A binder for this site on an mRNA interferase faces a mixed chemical problem: it must cover hydrophobic side chains on strands, loops and a helix while accommodating the charges and backbone groups among them. Burying nonpolar surface is generally favorable, but burying a polar group without a partner carries a cost. All structures and changes in binding described here come from computation, not from measurement.

The target sequence: MTRGDVYMLDFGIPAGSEPGMRRPVIIIQSDKKNLNSLNTKIVVPLTSNTVNAELKGNVFIPKNESQLPKNSVALVHQIIVVDKSRLEEKVGKVSKHILLQIEQEIDYVLKE

The starting design, a 78-residue minibinder with four helices: MSLKEKAKAIGEKFAEIAKKDPEKMTKIARAFVLWLLNGEGGFPVSEEEARIIILAFNNNPILEPIRSKVIAEVLKEQ

Predicted starting complex, target first:
Amino acid sequence: MTRGDVYMLDFGIPAGSEPGMRRPVIIIQSDKKNLNSLNTKIVVPLTSNTVNAELKGNVFIPKNESQLPKNSVALVHQIIVVDKSRLEEKVGKVSKHILLQIEQEIDYVLKE
Amino acid sequence: MSLKEKAKAIGEKFAEIAKKDPEKMTKIARAFVLWLLNGEGGFPVSEEEARIIILAFNNNPILEPIRSKVIAEVLKEQ
């Protein structure tokens, strides 16, 4: 499990009444000096809804840069820490170019 | 009470703290994130309780601004 890998994550609790709580997420940090029994990963969720791709905190990802079947948007404001056991199958990997854009957008979140 | 119901209840308590005292909620979130990533600080919870708190923290929309900022800050420090 490496930075830029895309895994399916079951979020568990819906934000509203929407079905289908499995979403692709990008692994941002997989290495850790974790001293507890949990193995956690920092991830950024993706959506195939590209309507808001240009908003701050969002990064457009062409499908040919993600190995996913559709274009995606990385939702940097929705960055989370998850238990590795909640990550299911690997479904893709984003390019280094996309990773750099996401890292820049993470720095933007710090400014708010 | 199910895992989901426990996580929702805890998330609502966190959201209430965030509204009344956002600096307090930020300190709690930072302590939890540091403990999750590094095992630092001695957050006194079981593994099961930690998983419930992760779900609570991740799935309450009111917490998103505090959560994203705390994670981004900790990531930059690592």

At the start, binder L36 and L37 in helix 2, N58 in helix 3 and I71 in helix 4 gather around target V81, on a strand. Helix 4 also runs past target H77 and L110, while binder R51 forms a salt bridge with target D83. Every mutation is in the binder, and each variant is compared with the working design, the best so far.

Trial 1 combines M25L, L34E and N58R, and ranks far lower, with no reliable predicted pose. Binder M25 and L34, in helix 2, have no steady target contact, whereas N58 lies against target I80 and hydrogen-bonds to the backbone of V81. A long arginine may be unable to reproduce that bond, though a charge at position 34 could also disturb the fold.

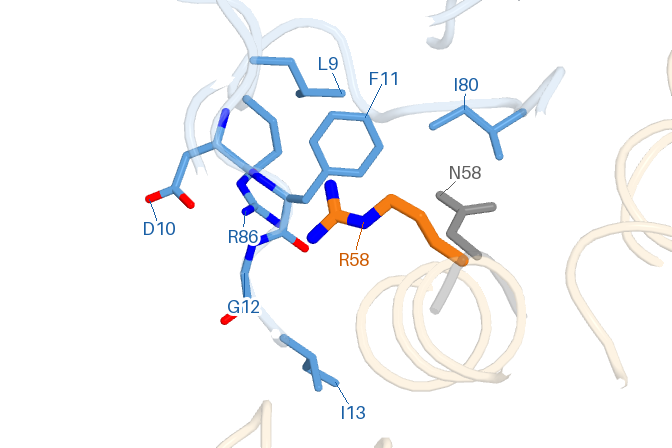
N58R, overlaid on the earlier pose, near target F11, I13, I80 and R86, with the old side chain gray, the new one orange and target residues blue. These views use one predicted model apiece and draw its polar contacts as dashes; the description keeps to bonds found in a majority of the models.

Trial 2, N38T with K69W, also ranks far lower and leaves the pose uncertain. Binder N38 in helix 2 only grazes target L35, and K69 in helix 4 brushes target V109, L110 and E112. Such light contacts do not explain the loss.

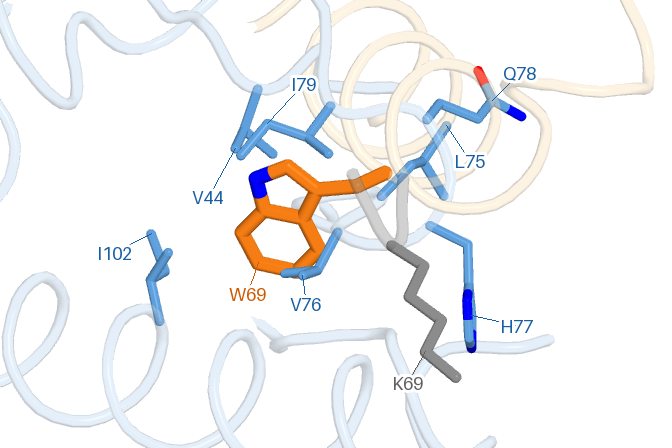
K69W, overlaid on the earlier pose, with target V76, H77, Q78 and I79.

With N59H and I71L, trial 3 falls far lower, and the model cannot place the binder confidently. Binder N59, in helix 3, bonds to the backbone of target F11, while I71 nestles among target I42, I79, I80 and V81. Leucine matches isoleucine in size but branches farther from the backbone, so shape may matter here, although the histidine could equally be responsible.

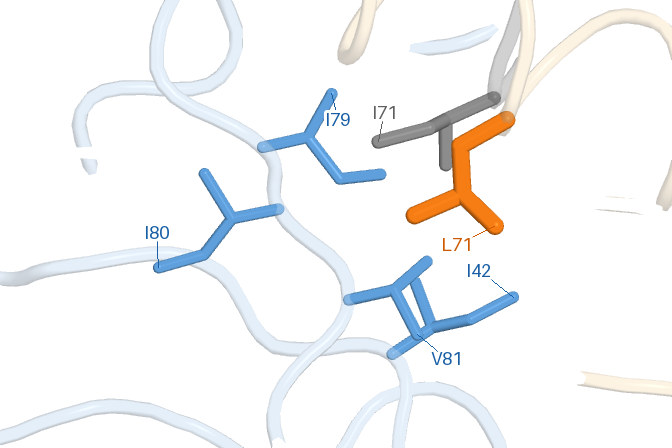
I71L, overlaid on the earlier pose, with target I42, I79, I80 and V81.

Trial 4 pairs R67H and K69R in helix 4 and ranks far lower, again without a dependable pose. Binder R67 rests on target I80, a reminder that arginine has a hydrocarbon stem as well as a charge. The shorter histidine may not reach as well, while K69 has little contact to lose.

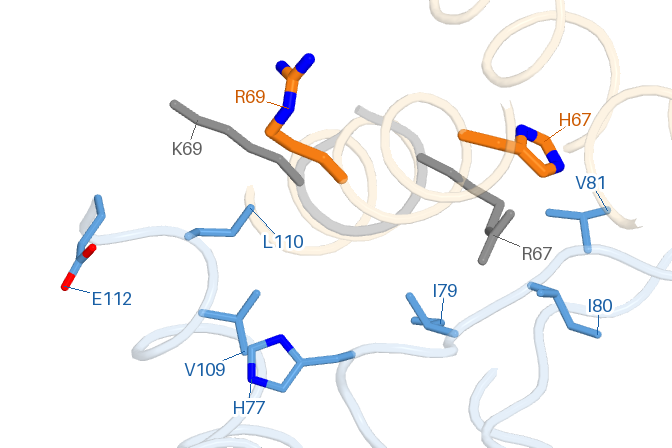
R67H and K69R with target H77, I80, V109, L110 and E112.

L36I and E64Q, in trial 5, rank far lower and yield no trustworthy complex. Binder L36 packs against target T40 and V81 and makes a backbone hydrogen bond to T40; E64, in helix 4, leans on target H77. Branching next to the backbone could upset the first arrangement, or losing a charge the second.

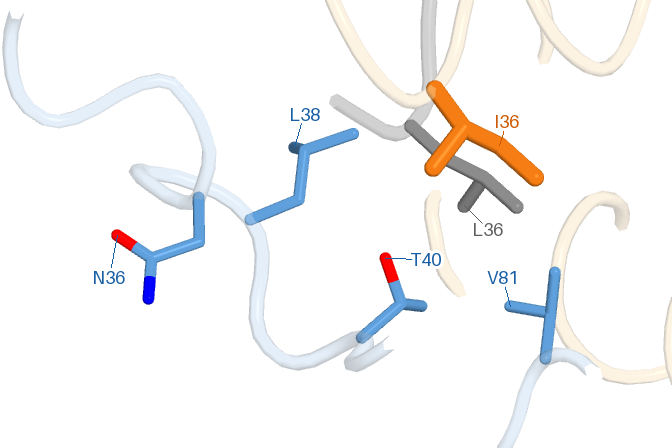
L36I with target N36, L38, T40 and V81.

Trial 6 brings A31D and I54M, and the variant ranks higher. Position 31, in helix 2, has no steady target contact before or after. In helix 3, I54 only skims target V81 and V82, but M54 settles onto V82. Methionine's longer, flexible chain plausibly closes a gap, although the aspartate's share cannot be separated. Both mutations enter the working design.

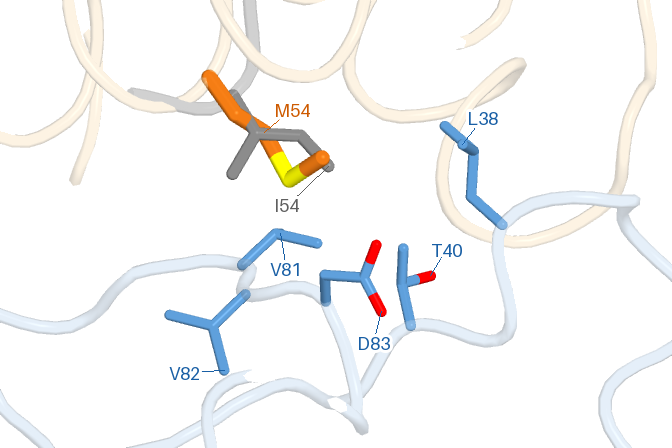
I54M with target V81, V82 and D83.

For L37A, E47Q and E64M, trial 7 gives a lower rank. Binder A37 retains target I42 but no longer reaches V81. In helix 3, Q47 stays against target L38 but lacks the glutamate's hydrogen bond to S37, and M64 moves from target H77 to Q78. New contacts from helix 2 apparently fail to repay the lost packing and bonding.

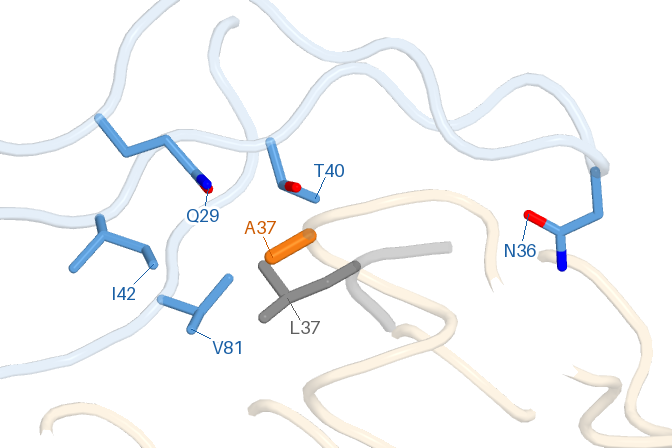
L37A with target Q29, I42 and V81.

Trial 8, N38R with L55N, ranks far lower. Binder position 38 remains marginal, while in helix 3 the faint contact of L55 with target I13 and R86 becomes a hydrogen bond from N55 to R86. Elsewhere, binder W35 leaves target L38 and N59 loses its backbone partner. An added hydrogen bond does not guarantee stronger predicted binding.

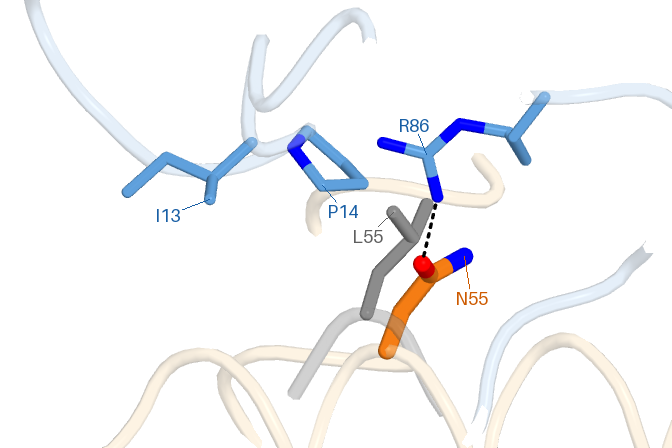
L55N with target I13, P14 and R86.

Trial 9 introduces L37F, R67Q and K69I, and lands far lower with no settled pose. Binder L37 fits against target I42 and V81, where a rigid ring may be too bulky. The variant also gives up the arginine over target I80 and a bond from K69 to the backbone of target E112, so the cause is unresolved.

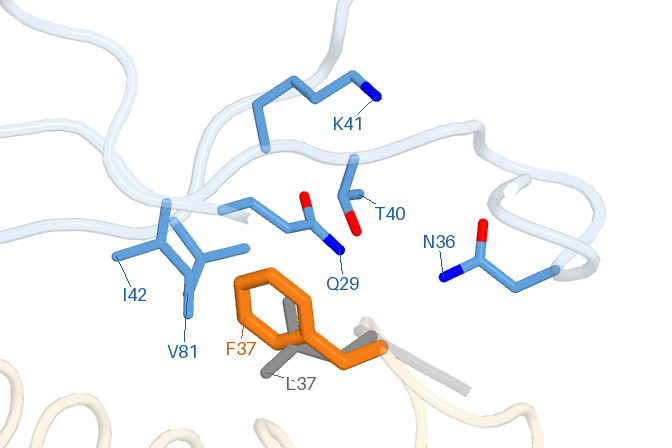
L37F, overlaid on the earlier pose, with target T40, I42 and V81.

I10Q, W35Y and A72L leave the rank about level in trial 10. Position 10, in helix 1, stays off the interface. In helix 2, Y35 exchanges the tryptophan's packing on target L38 for packing and a hydrogen bond with target N36. In helix 4, A72 reaches only target L110, whereas L72 also meets V76, I79, I106 and V109. Losses elsewhere, including binder L37 on target V81, may cancel that gain, and nothing is carried forward.

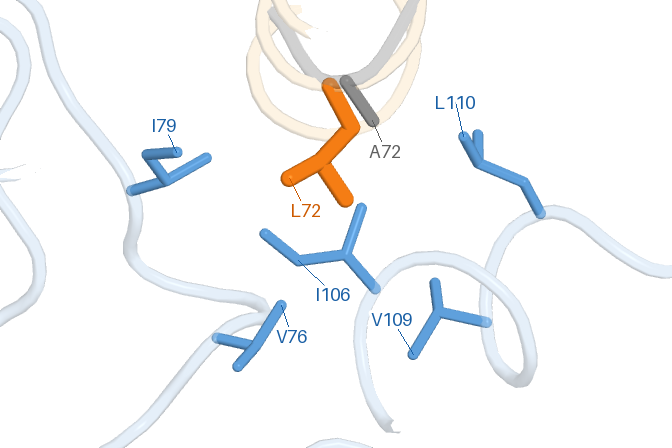
A72L with target V76, I79, I106, V109 and L110.

Trial 11 combines A7S with W35Y and A72L, and ranks higher. Binder S7, in helix 1, just reaches target I13, where alanine had no steady contact. Y35 keeps the tryptophan's place on target L38, and L72 fills the same hydrophobic patch as before. Binder L55 also gains target P14, and K76 gains target I106, though N59 loses its bond. Leucine suits this patch chemically, but the contrast with trial 10 shows that the accompanying helix 1 mutation matters too. All three mutations join the working design.

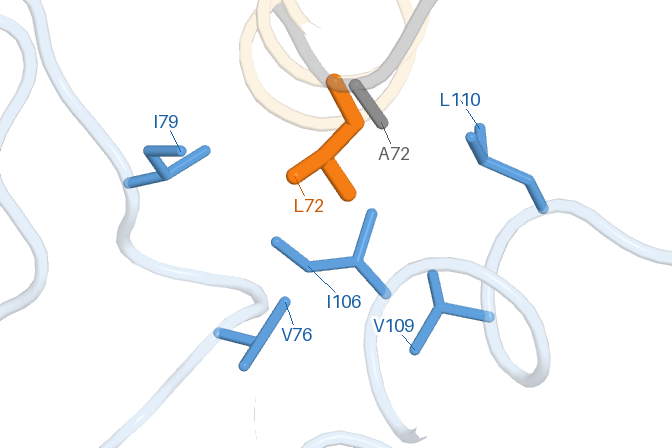
A72L with target V76, I79, I106, V109 and L110.

In trial 12, N38D and K69R rank about the same and are not kept. Binder D38 only brushes the target around K33. R69 goes beyond the lysine's light touch, packing on target L110, bonding to its backbone and forming a salt bridge with E112. Exposed polar contacts compete with water, which may explain the lack of benefit. This tolerance also points toward R67H as the problem in trial 4, although the background has changed.

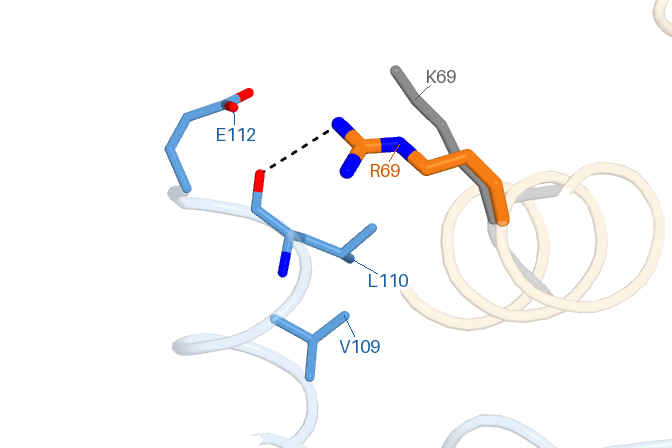
K69R with target V109, L110 and E112.

L55N with R67T ranks lower in trial 13. Binder L55 had been packing on target P14, but N55 merely grazes R86. T67 loses the arginine's contact with target I80, and binder E64 and S68 both leave target H77. Each shorter, polar replacement seems to uncover nonpolar surface, consistent with the earlier substitutions at these positions.

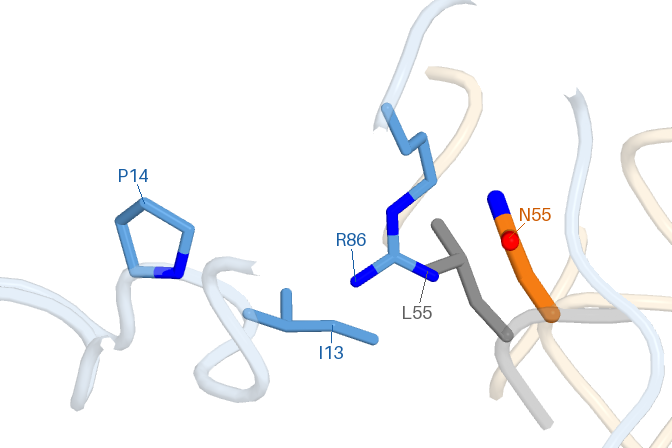
L55N with target I13, P14 and R86.

Trial 14, E47F and I71W, ranks far lower, and no convincing pose emerges. Phenylalanine cannot make the side-chain hydrogen bond from binder E47 to target S37. Tryptophan is probably too large for the space that I71 occupies against target I79, I80 and V81. Either could account for the result.

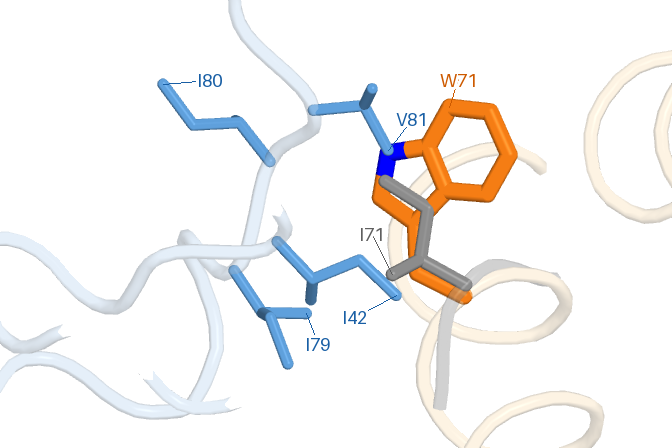
I71W with target I42, I79, I80 and V81.

The rank hardly moves in trial 15, with L3I and N38F, and neither is retained. Binder L3, in helix 1, packs on target I13 and A15, and isoleucine loses that contact. F38 only skirts target K33, L35 and N36. Both positions appear peripheral.

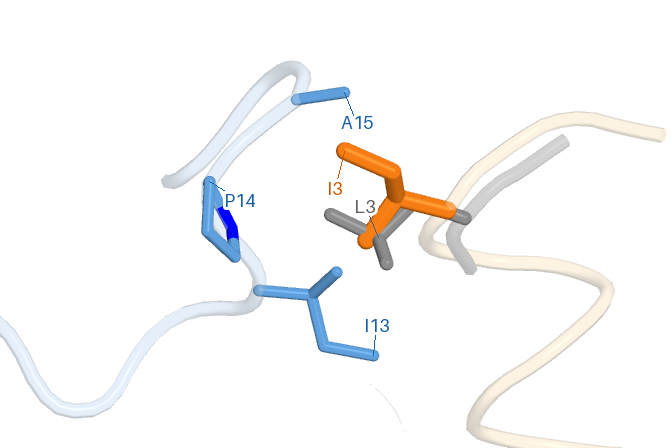
L3I with target I13, P14 and A15.

Trial 16 tests L3Y, N59F and I71M, which rank far lower and leave the binder's placement in doubt. Aromatic rings replace binder L3, on target I13 and A15, and N59, now only lightly touching target F11 and I13. Methionine removes the branched shape against target I79, I80 and V81. Every replacement of I71 has accompanied a large drop, suggesting a close fit, though none is tested alone.

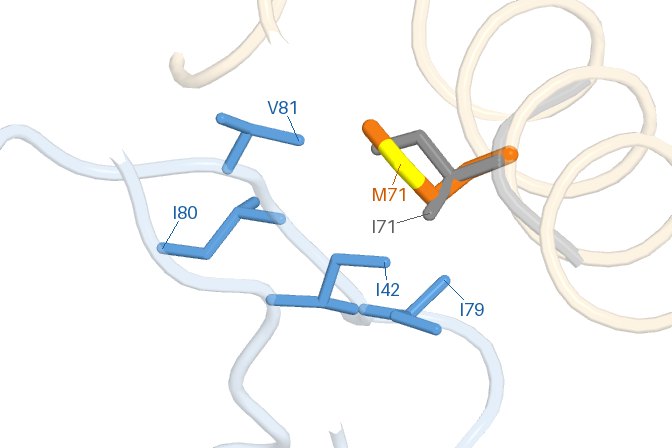
I71M with target I42, I79, I80 and V81.

Together, L37P, M54L and K76F put trial 17 far lower, without a credible pose. Proline lacks a backbone NH and may distort helix 2 where L37 meets target I42 and V81. Leucine may fit target V82 less well than M54, and phenylalanine cannot keep the salt bridge from K76, in helix 4, to target D107.

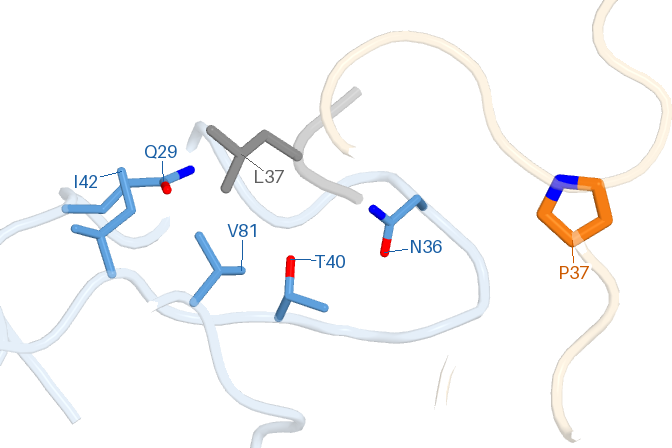
L37P, overlaid on the earlier pose, with target T40, I42 and V81.

Trial 18, L3V with E73D, ranks roughly level, so the working design stands. Binder V3 loses target I13 and A15, and position 73 in helix 4 barely reaches target L110 with either acid. As in trial 15, the packing of L3 seems dispensable.

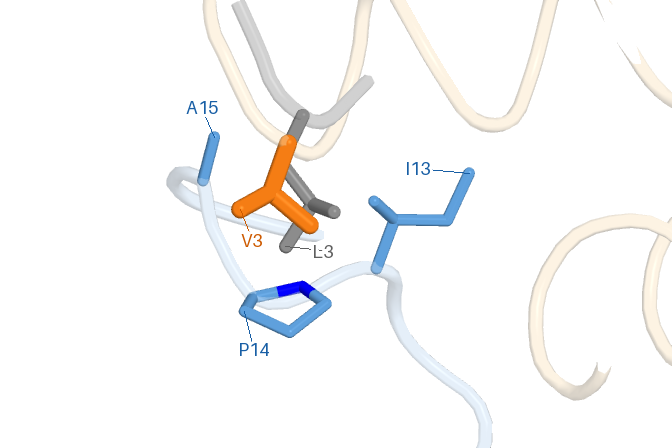
L3V with target I13, P14 and A15.

E47D and S68Q give a lower rank in trial 19. Binder D47 preserves the bond to target S37 and the packing on L38, while Q68, in helix 4, adds a hydrogen bond to target H77, which serine already touched. However, binder E64 loses H77 and R67 loses target I80, so the larger glutamine may displace its neighbors.

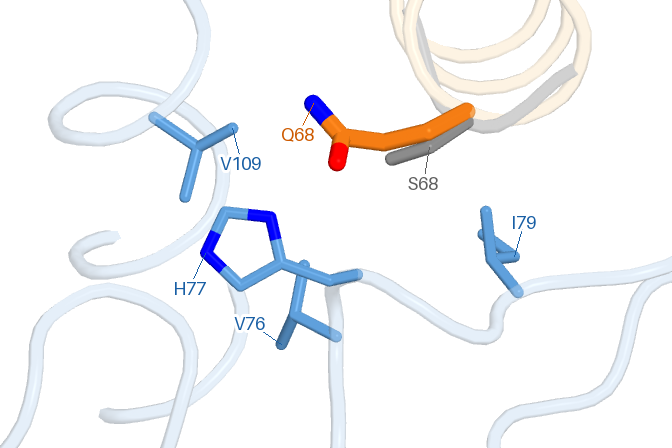
S68Q with target V76, H77 and I79.

The best design overall comes from trial 11 and carries A7S, A31D, W35Y, I54M and A72L. It ranks far higher than the start, with a confidently predicted interface.

Its sequence: MSLKEKSKAIGEKFAEIAKKDPEKMTKIARDFVLYLLNGEGGFPVSEEEARIIMLAFNNNPILEPIRSKVILEVLKEQ

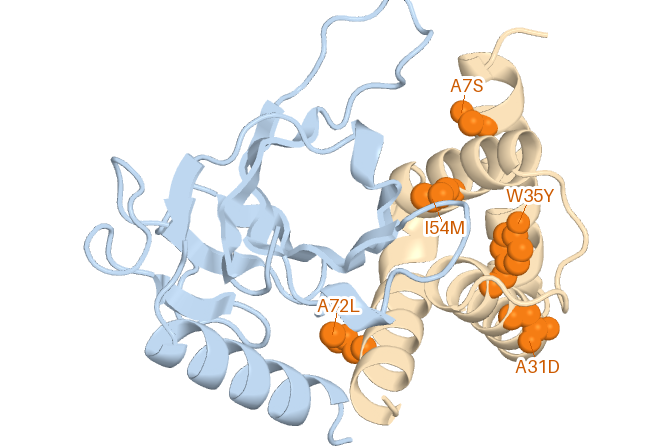
The final complex, with the target pale blue, the binder pale orange and side chains that differ from the start as orange spheres.

The predictions favor closely fitted aliphatic side chains at the center: binder L36, L37 and I71 around target V81 and its neighbors, M54 on target V82, L55 on target P14, and L72 in the patch by target I79, I106 and L110. Around these, they favor an aromatic residue at binder position 35 over target L38, the long R67 over target I80 and a small S68 beside target H77. The modelled polar anchors are binder N58 to the backbone of target V81, E47 to target S37, R51 to target D83 and K76 to target D107.

Because the mutations come in groups, these preferences remain inferences. The predictions argue against reshaping binder positions 36, 37 and 71, shortening R67, or trading nonpolar packing for an extra hydrogen bond. Binder positions 3, 38, 69 and 73 accept some substitutions, but show no predicted gain from them.